The starting design is a small helical protein of 86 residues, modelled against a thermostable hemolysin from Aquisalimonas.

Target sequence: MDSQLLYSHDQIRPFAEMFSSVCRNPVDIDYFGGADRVRAFFRGDHMVGGYVVNARQPLRYLQMIPGPQREQKAISSILDGGDACEIACLWLNRARLTTQQRNNVYLLAAMDALATRRRWVVGGSISPKLAQTQKRVLPRVLYTGPWDYEGSPPEAQIYCANWWQLAAMITAAYSRTTMEDFLRRNWARLRGQRTRWR

Starting binder: DDDDDDEEFEFDLLALVKRTIARFGERGSSDEERDLFFMLLFAFLQNASRRRGGFPLPDERVFFPDPERRRRFAEFERELYRRFRR

Computed backbone of the complex, before any changes:
């Protein structure tokens, strides 16, 4: 699985079309072209997933909150304060991806978001299942309810974390594998088994 | 042997990353402290990723998009190696 940052309209148009065909979440095509990062993932010639990282205002997730709620201080101070980025339009062809490959998409998205140097990292989902999973990483719920488009599910969510919370999660993911690999390589030596040949 | 030295370096970086995150959680950070931490975090992730198959490398083009940030990271990394890898 290879990742690619998309820059040109010719690269971005296929991404936007693929996202629209996979997800019931409407997105203005100009959003993809204006975003800080559009990253796609490929297996051979097949696009199998991707996401957008954007720190340019107005944030998509702010615009997805209905007008009255959008102006609440608890929401606007984070989403309209000029110090947030968002991970948006994340999609995966789960049938073509292993669990580790899916985790790698999320890890890259988090790293791309941290690289914006914004205080807040924002996510969202119209799927309760995906929201439950993503809230383990972005635990502060900003909004629950329908998003500002016709046909939105009634329990869509928008959530965030501070950048250092996200940095801690990424560090833990890499360090856990490091520690596990160390213990695995040295386990026979630590147990005193007859693998003492070197 | 080179693998053992790289592993030791990785654990040294991890310890420093964890200490820095704990401090930020207790008292926050300045923009300058945050920028220094991102260079440290990138160095750790790059090192850990190179030692492990299946994990993504952090994207240098994204973390350090301009020449000034790249120069600062190169200087930071040289100092980090001097301190921990000698």
């Amino acid at each position: 699985m290879d990742s690619q940052l998309l820059y040109s309209h010719d690269q971005i148009r296929p991404f936007a079309e693929m996202f629209s065909s996979v997800c019931r979440n409407p997105v203005d095509i100009d959003y993809f072209g204006g975003a800080d990062r559009v990253r796609a993932f490929f297996r051979g010639d097949h696009m199998v997933g991707g996401y957008v990282v954007n720190a340019r205002q107005p944030l998509r997730y702010l615009q997805m909150i209905p007008g009255p709620q959008r102006e609440q201080k608890a929401i606007s101070s984070i989403l309209d304060g000029g110090d947030a980025c968002e991970i948006a339009c994340l999609w995966l062809n789960r049938a073509r991806l292993t669990t580790q490959q899916r985790n790698n998409v999320y890890l890259l998205a988090a790293m791309d978001a941290l690289a914006t140097r914004r205080r807040w990292v924002v996510g969202g989902s119209i799927s309760p299942k995906l929201a439950q999973t993503q809230k383990r990483v972005l635990p502060r719920v900003l909004y629950t309810g329908p998003w500002d488009y016709e046909g939105s599910p009634p329990e869509a969510q928008i959530y965030c974390a501070n950048w250092w919370q996200l940095a801690a999660m990424i560090t833990a993911a890499y360090s856990r594998t490091t520690m596990e690999d160390f213990l695995r390589r040295n386990w026979a030596r630590l147990r005193g088994q007859r693998t003492r040949w070197r | 042997d080179d693998d053992d030295d790289d592993e030791e370096f990785e654990f040294d970086l991890l310890a420093l990353v964890k200490r820095t995150i704990a401090r930020f959680g207790e008292r926050g950070s300045s923009d300058e402290e945050r920028d220094l931490f991102f260079m440290l975090l990138f160095a750790f992730l790059q090192n850990a990723s190179r030692r492990r198959g299946g994990f993504p490398l952090p994207d240098e083009r994204v973390f350090f998009p301009d020449p000034e940030r790249r120069r600062r990271f190169a200087e930071f990394e040289r100092e980090l190696y001097r301190r921990f890898r000698r």

The binder's first two helices lie along a helical face of the target, running from its Trp163 past Tyr174 to Arg185. A long binder loop then crosses the target's Leu107 and Met111, and a third helix approaches its Arg117. All structures and outcomes here are computer predictions, untested by experiment. Each trial changes the working design, the best binder so far.

## Trial 1: Positions 7, 49 and 69

With glutamate 7 to serine, serine 49 to proline and arginine 69 to isoleucine, is the binder tighter or looser?

Result: Predicted to be far looser.

No reliable complex emerges. Serine cannot replace Glu7's salt bridge to the target's Arg185, and proline may disrupt the second helix, but neither can be blamed individually.

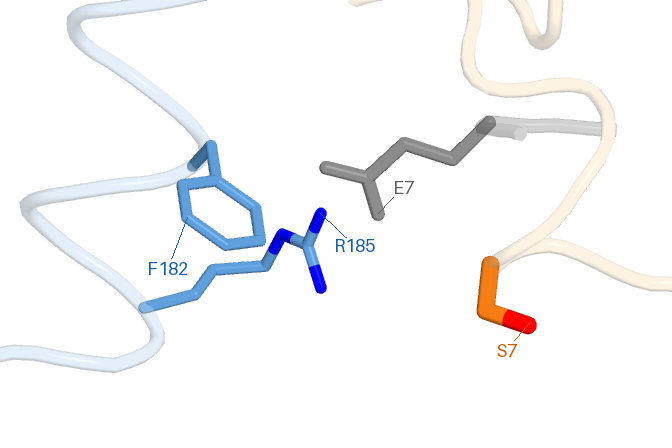
Glutamate 7 to serine, overlaid on the earlier pose near target Phe182 and Arg185, with the old side chain gray, the new orange and the target blue. Here and below, any dashes link polar atoms that lie close in one sampled model; the text goes by what most predictions agree on, which may be fewer bonds.

## Trial 2: Positions 55 and 69

Would phenylalanine 55 to glutamine and arginine 69 to lysine make a stronger or weaker binder?

Result: Neither; predicted binding is comparable.

Gln55 gives up the target's Leu107 but stays against Tyr174 and hydrogen bonds to Thr177, perhaps an even trade. Lys69 loses touch with the target's Arg117. Neither change is kept.

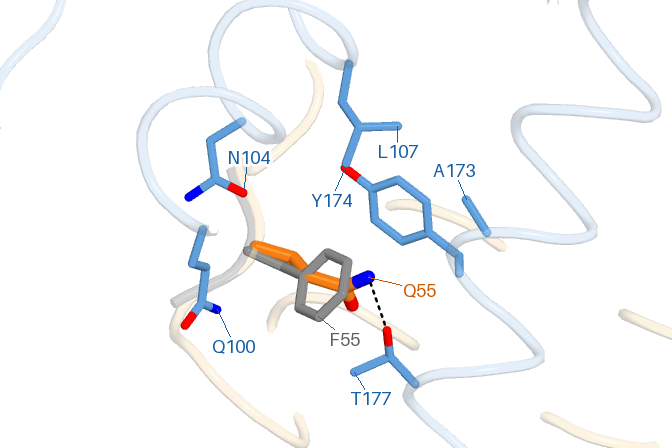
Phenylalanine 55 to glutamine, with target Leu107, Tyr174 and Thr177.

## Trial 3: Positions 21 and 24

What happens to binding with isoleucine 21 to valine and phenylalanine 24 to aspartate?

Result: Predicted binding decreases.

In the first helix, the shorter Val21 keeps the target's Ala168 but loses Ala167, while Asp24 abandons its Trp163. The binder shifts, plausibly because less nonpolar surface holds this end.

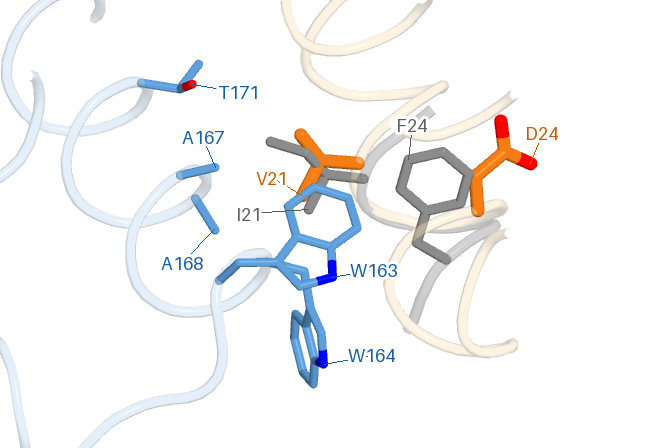
Isoleucine 21 to valine and phenylalanine 24 to aspartate, with target Trp163, Ala167 and Ala168.

## Trial 4: Positions 34 and 64

Which word fits arginine 34 to isoleucine with phenylalanine 64 to tryptophan: stronger or weaker?

Result: Much weaker, by prediction.

The binder's placement becomes uncertain. Arg34 had rested on the target's Trp163 and hydrogen bonded to its Arg117 backbone, whereas Phe64 only grazed Arg117. Either a branched residue at 34 or extra bulk in the loop could be responsible.

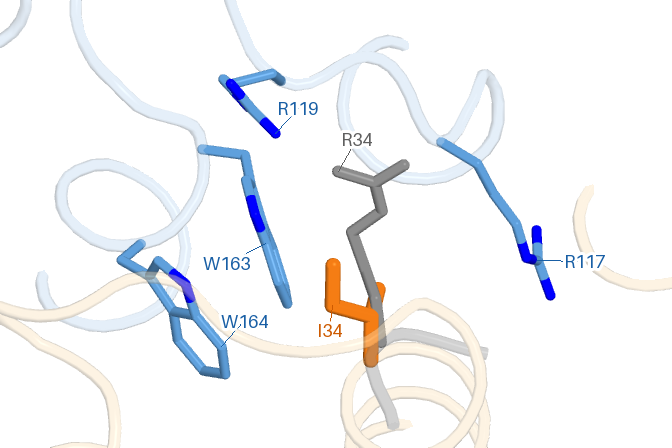
Arginine 34 to isoleucine, with target Arg117 and Trp163.

## Trial 5: Positions 37, 45 and 63

After phenylalanine 37 to aspartate, leucine 45 to valine and phenylalanine 63 to tryptophan, would binding remain the same?

Result: No, it is predicted to fall sharply.

No dependable pose is found. Phe37 had covered the target's Trp163 and Ala167, Leu45 its Met111, Ile170 and Tyr174, and Phe63 its Met111 and Ala115. Adding charge, shrinking and enlarging all at once probably spoils this nonpolar fit.

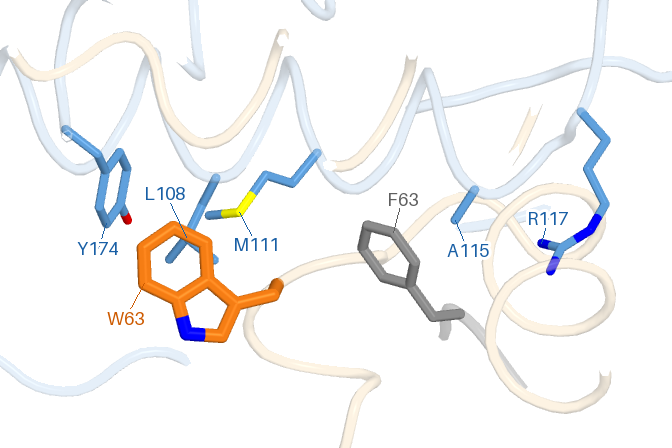
Phenylalanine 63 to tryptophan, overlaid on the earlier pose near target Met111, Ala115 and Arg117.

## Trial 6: Position 38

Does phenylalanine 38 to leucine give a tighter or looser binder?

Result: Tighter, in the prediction.

From the second helix, Leu38 meets the same target residues as the ring did: Leu114, Arg117 and Trp163. Other contacts rearrange, with the binder's Ile21 reaching the target's Trp164 and its Phe24 leaving Trp163. The smaller side chain may let the helices settle better. Leu38 joins the working design.

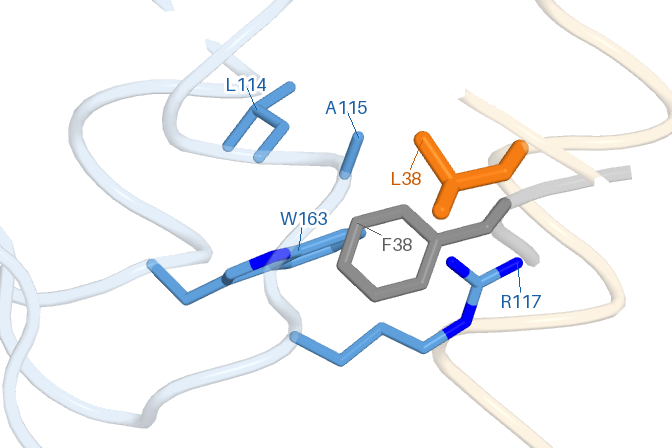
Phenylalanine 38 to leucine, with target Leu114, Arg117 and Trp163.

## Trial 7: Position 17

Would you call the valine 17 to asparagine variant stronger or weaker?

Result: Predicted to be far weaker.

Val17 sits against the target's Thr171, and replacing it alone leaves no trustworthy pose. Asparagine likely brings a polar amide into a spot too sheltered to satisfy it.

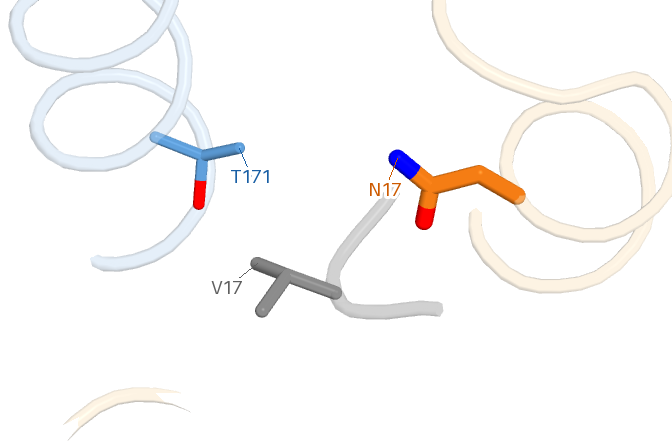
Valine 17 to asparagine, overlaid on the earlier pose beside target Thr171.

## Trial 8: Positions 3, 7 and 11

How does binding respond to aspartate 3 to glutamate, glutamate 7 to glutamine and phenylalanine 11 to leucine?

Result: Predicted binding increases.

Position 3 previously had no stable partner. Now Glu3 and its neighbour Asp4 form salt bridges to the target's Arg185, while Gln7 gives up that bridge and hydrogen bonds to the target's Asp181. Leu11 keeps the target's Phe182 but releases Thr178. The charges may be better arranged, though the credit is shared. All three changes carry forward.

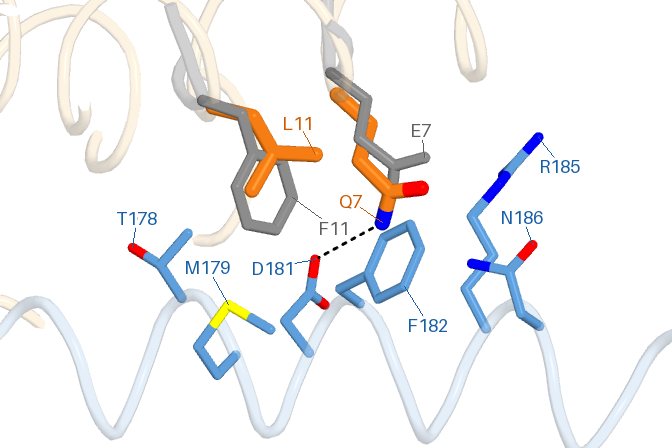
Glutamate 7 to glutamine and phenylalanine 11 to leucine, with target Asp181, Phe182 and Arg185.

## Trial 9: Positions 41 and 51

Stronger or weaker: leucine 41 to isoleucine with arginine 51 to glutamine?

Result: Much weaker, as modelled.

Leu41 only brushed the target's Leu114, and Ile41 now presses on Met111. Gln51 trades a salt bridge with the target's Asp181 for a backbone hydrogen bond with Arg185, and the binder's Asp4 loses its bridge to Arg185. Lost charge pairing may outweigh the new packing.

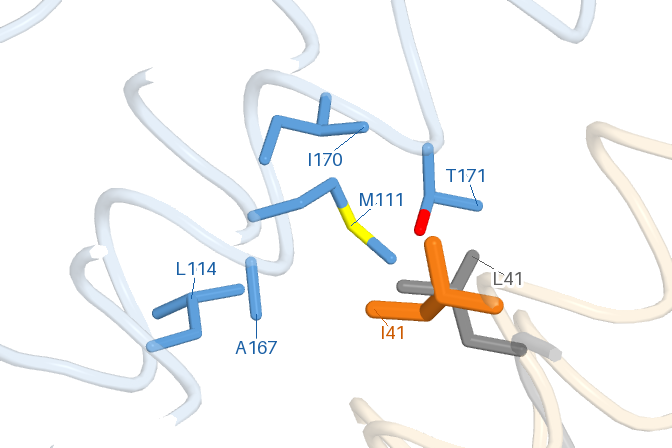
Leucine 41 to isoleucine, with target Met111 and Leu114.

## Trial 10: Positions 34 and 55

Would binding stay the same with arginine 34 to methionine and phenylalanine 55 to leucine?

Result: No, it is predicted to increase.

Met34 gives up the hydrogen bond to the target's Arg117 backbone but lies against Arg117, Arg119 and Trp163. A flexible, uncharged chain plausibly suits this positive patch. In the loop, Leu55 keeps the target's Tyr174 and adds Thr177. Both changes enter the working design, their contributions unseparated.

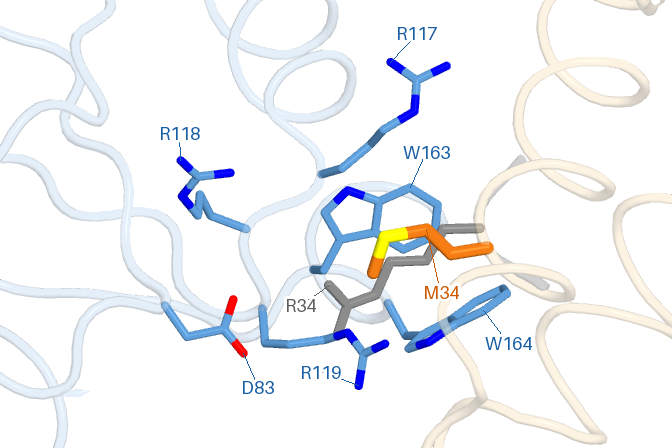
Arginine 34 to methionine, with target Arg117, Arg119 and Trp163.

## Trial 11: Positions 3 and 52

Is binding tighter or looser after glutamate 3 to alanine and arginine 52 to tyrosine?

Result: Predicted to be looser.

Ala3 cannot pair with the target's Arg185. Tyr52 rests on the target's Thr177, Thr178 and Asp181, but lacks arginine's hydrogen bonds to the threonines and its salt bridge to the aspartate. Packing alone seems a poor substitute.

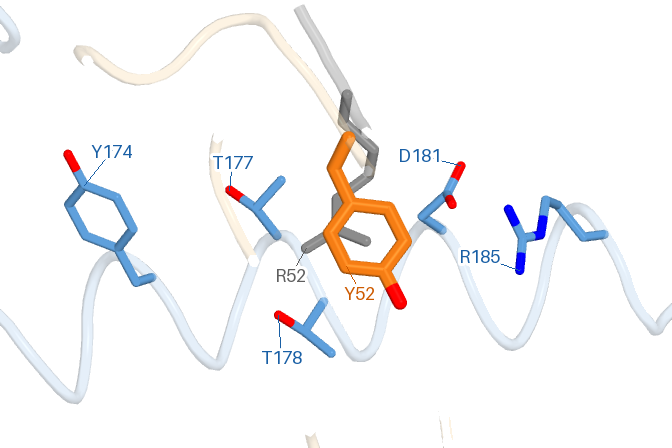
Arginine 52 to tyrosine, with target Thr177, Thr178 and Asp181.

## Trial 12: Positions 4, 14 and 44

Would aspartate 4 to glutamate, leucine 14 to glutamine and phenylalanine 44 to glutamate strengthen or weaken binding?

Result: They are predicted to weaken it greatly.

The complex cannot be placed reliably. Asp4 had paired with the target's Arg185 and Arg189, Leu14 had covered its Ser175 and Thr178, and Phe44 its Tyr174. Making the latter two binder positions polar seems likelier to hurt than lengthening an acid.

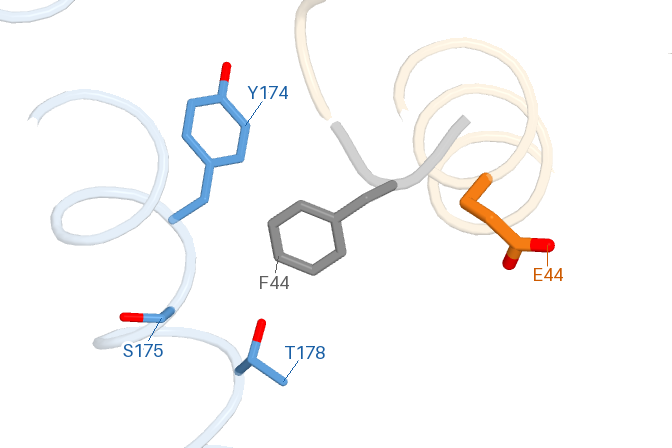
Phenylalanine 44 to glutamate, overlaid on the earlier pose near target Tyr174.

## Trial 13: Positions 3, 11 and 34

What follows from glutamate 3 to aspartate, leucine 11 to phenylalanine and methionine 34 to arginine?

Result: Predicted binding decreases.

Asp3 still pairs with the target's Arg185, and Phe11 adds its Met179. Arg34 regains its hydrogen bond to the target's Arg117 backbone, but it and the binder's Ser29 and Asp31 all lose the target's Arg119. Repulsion between the arginines is a possible cause.

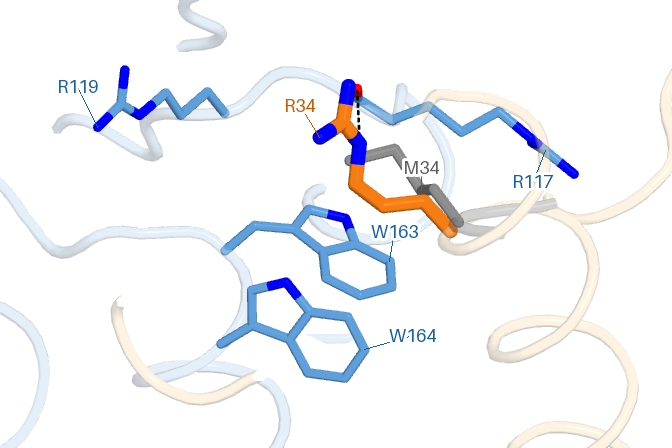
Methionine 34 to arginine, with target Arg117, Arg119 and Trp163.

## Trial 14: Positions 3 and 45

Which describes glutamate 3 to aspartate with leucine 45 to phenylalanine: stronger or weaker?

Result: Weaker, by prediction.

Asp3 keeps the bridge to the target's Arg185, though Asp4 loses it. Phe45 retains leucine's partners and adds the target's Leu107, yet the binder's Thr20 and Ile21 lose the target's Trp164 and Ala167, respectively. The larger ring may nudge the first helix away.

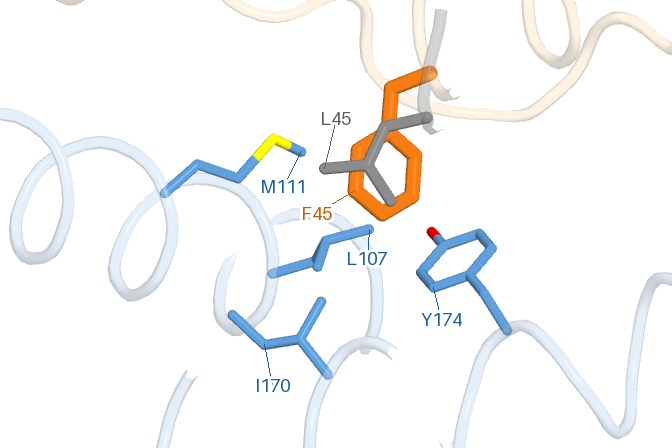
Leucine 45 to phenylalanine, with target Leu107, Met111, Ile170 and Tyr174.

## Trial 15: Positions 1, 41 and 69

Does binding hold steady with aspartate 1 to proline, leucine 41 to valine and arginine 69 to glutamate?

Result: No, it is predicted to drop steeply.

Glu69 turns a like-charge encounter with the target's Arg117 into a salt bridge. However, Pro1 loses the bridge to the target's Arg185, Val41 loses its light contacts, and the binder's Ile21 leaves the target's Ala167 and Thr171. The new bridge apparently cannot compensate.

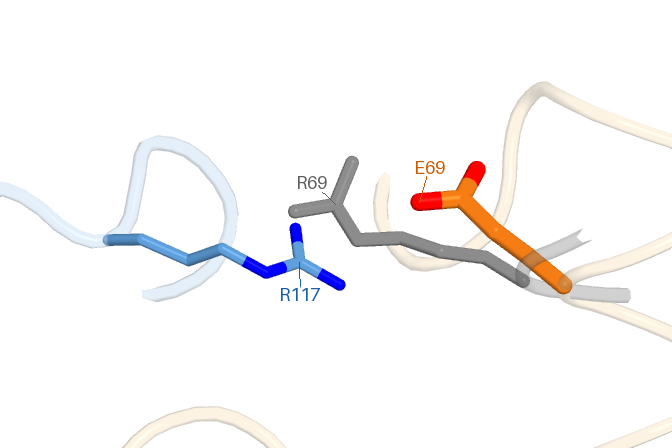
Arginine 69 to glutamate, with target Arg117.

## Trial 16: Positions 14 and 38

Do leucine 14 to tyrosine and leucine 38 to phenylalanine give a tighter or looser binder?

Result: Far looser, in the prediction.

Tyr14 keeps the target's Ser175 but swaps Thr178 for Thr171. Phe38 loses the target's Trp163, and the binder's Thr20 and Phe24 leave its Trp164. The rings may crowd the interface, consistent with leucine's earlier advantage at 38.

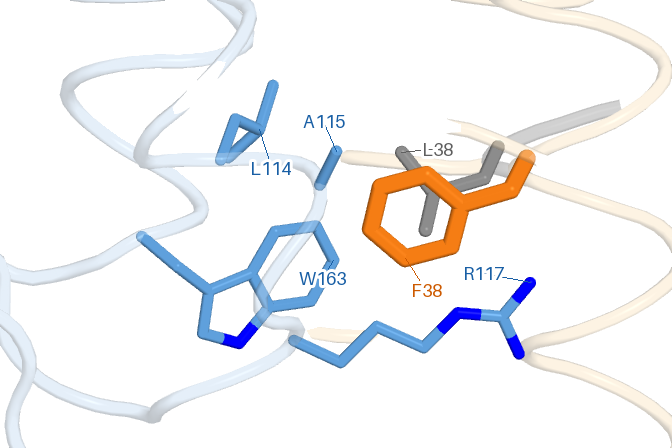
Leucine 38 to phenylalanine, with target Leu114, Arg117 and Trp163.

## What this target wants

The best design comes from trial 10 and is predicted to bind far better than the start. It carries Glu3, Gln7, Leu11, Met34, Leu38 and Leu55.

Final binder: DDEDDDQEFELDLLALVKRTIARFGERGSSDEEMDLFLMLLFAFLQNASRRRGGLPLPDERVFFPDPERRRRFAEFERELYRRFRR

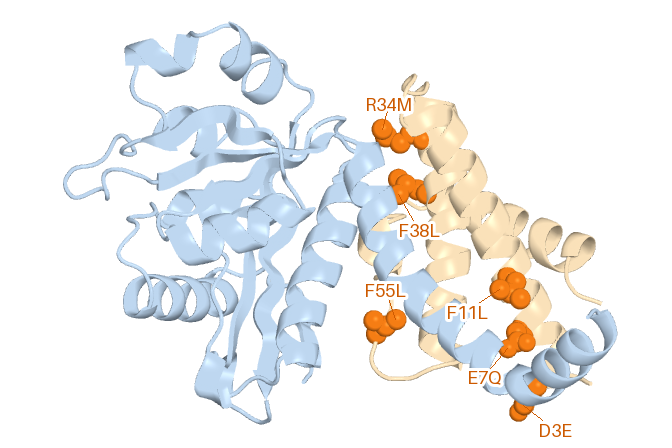
The final complex, with the target pale blue, the binder pale orange and the changed side chains as orange spheres.

The predictions favor a nonpolar centre with closely fitted side chains. The binder's Leu14, Val17, Ile21, Phe24, Phe37, Phe44 and Leu45 cover the target's helix from Trp163 to Thr178, while Leu38 meets the target's Leu114, and Pro56 and Phe63 cover its Met111. Only Val17 and Leu38 are tested alone, so the other preferences are less certain.

At the edges, the predictions favor acids at binder positions 1, 3 and 4 facing the target's Arg185, arginines at 51 and 52 facing its Asp181, and uncharged methionine at 34 beside its Arg117 and Arg119. They argue against polar residues in the centre and against aromatic rings in place of the binder's Leu14, Leu38 or Leu45. An added contact is no guarantee of improvement when packing or charge pairs are lost elsewhere.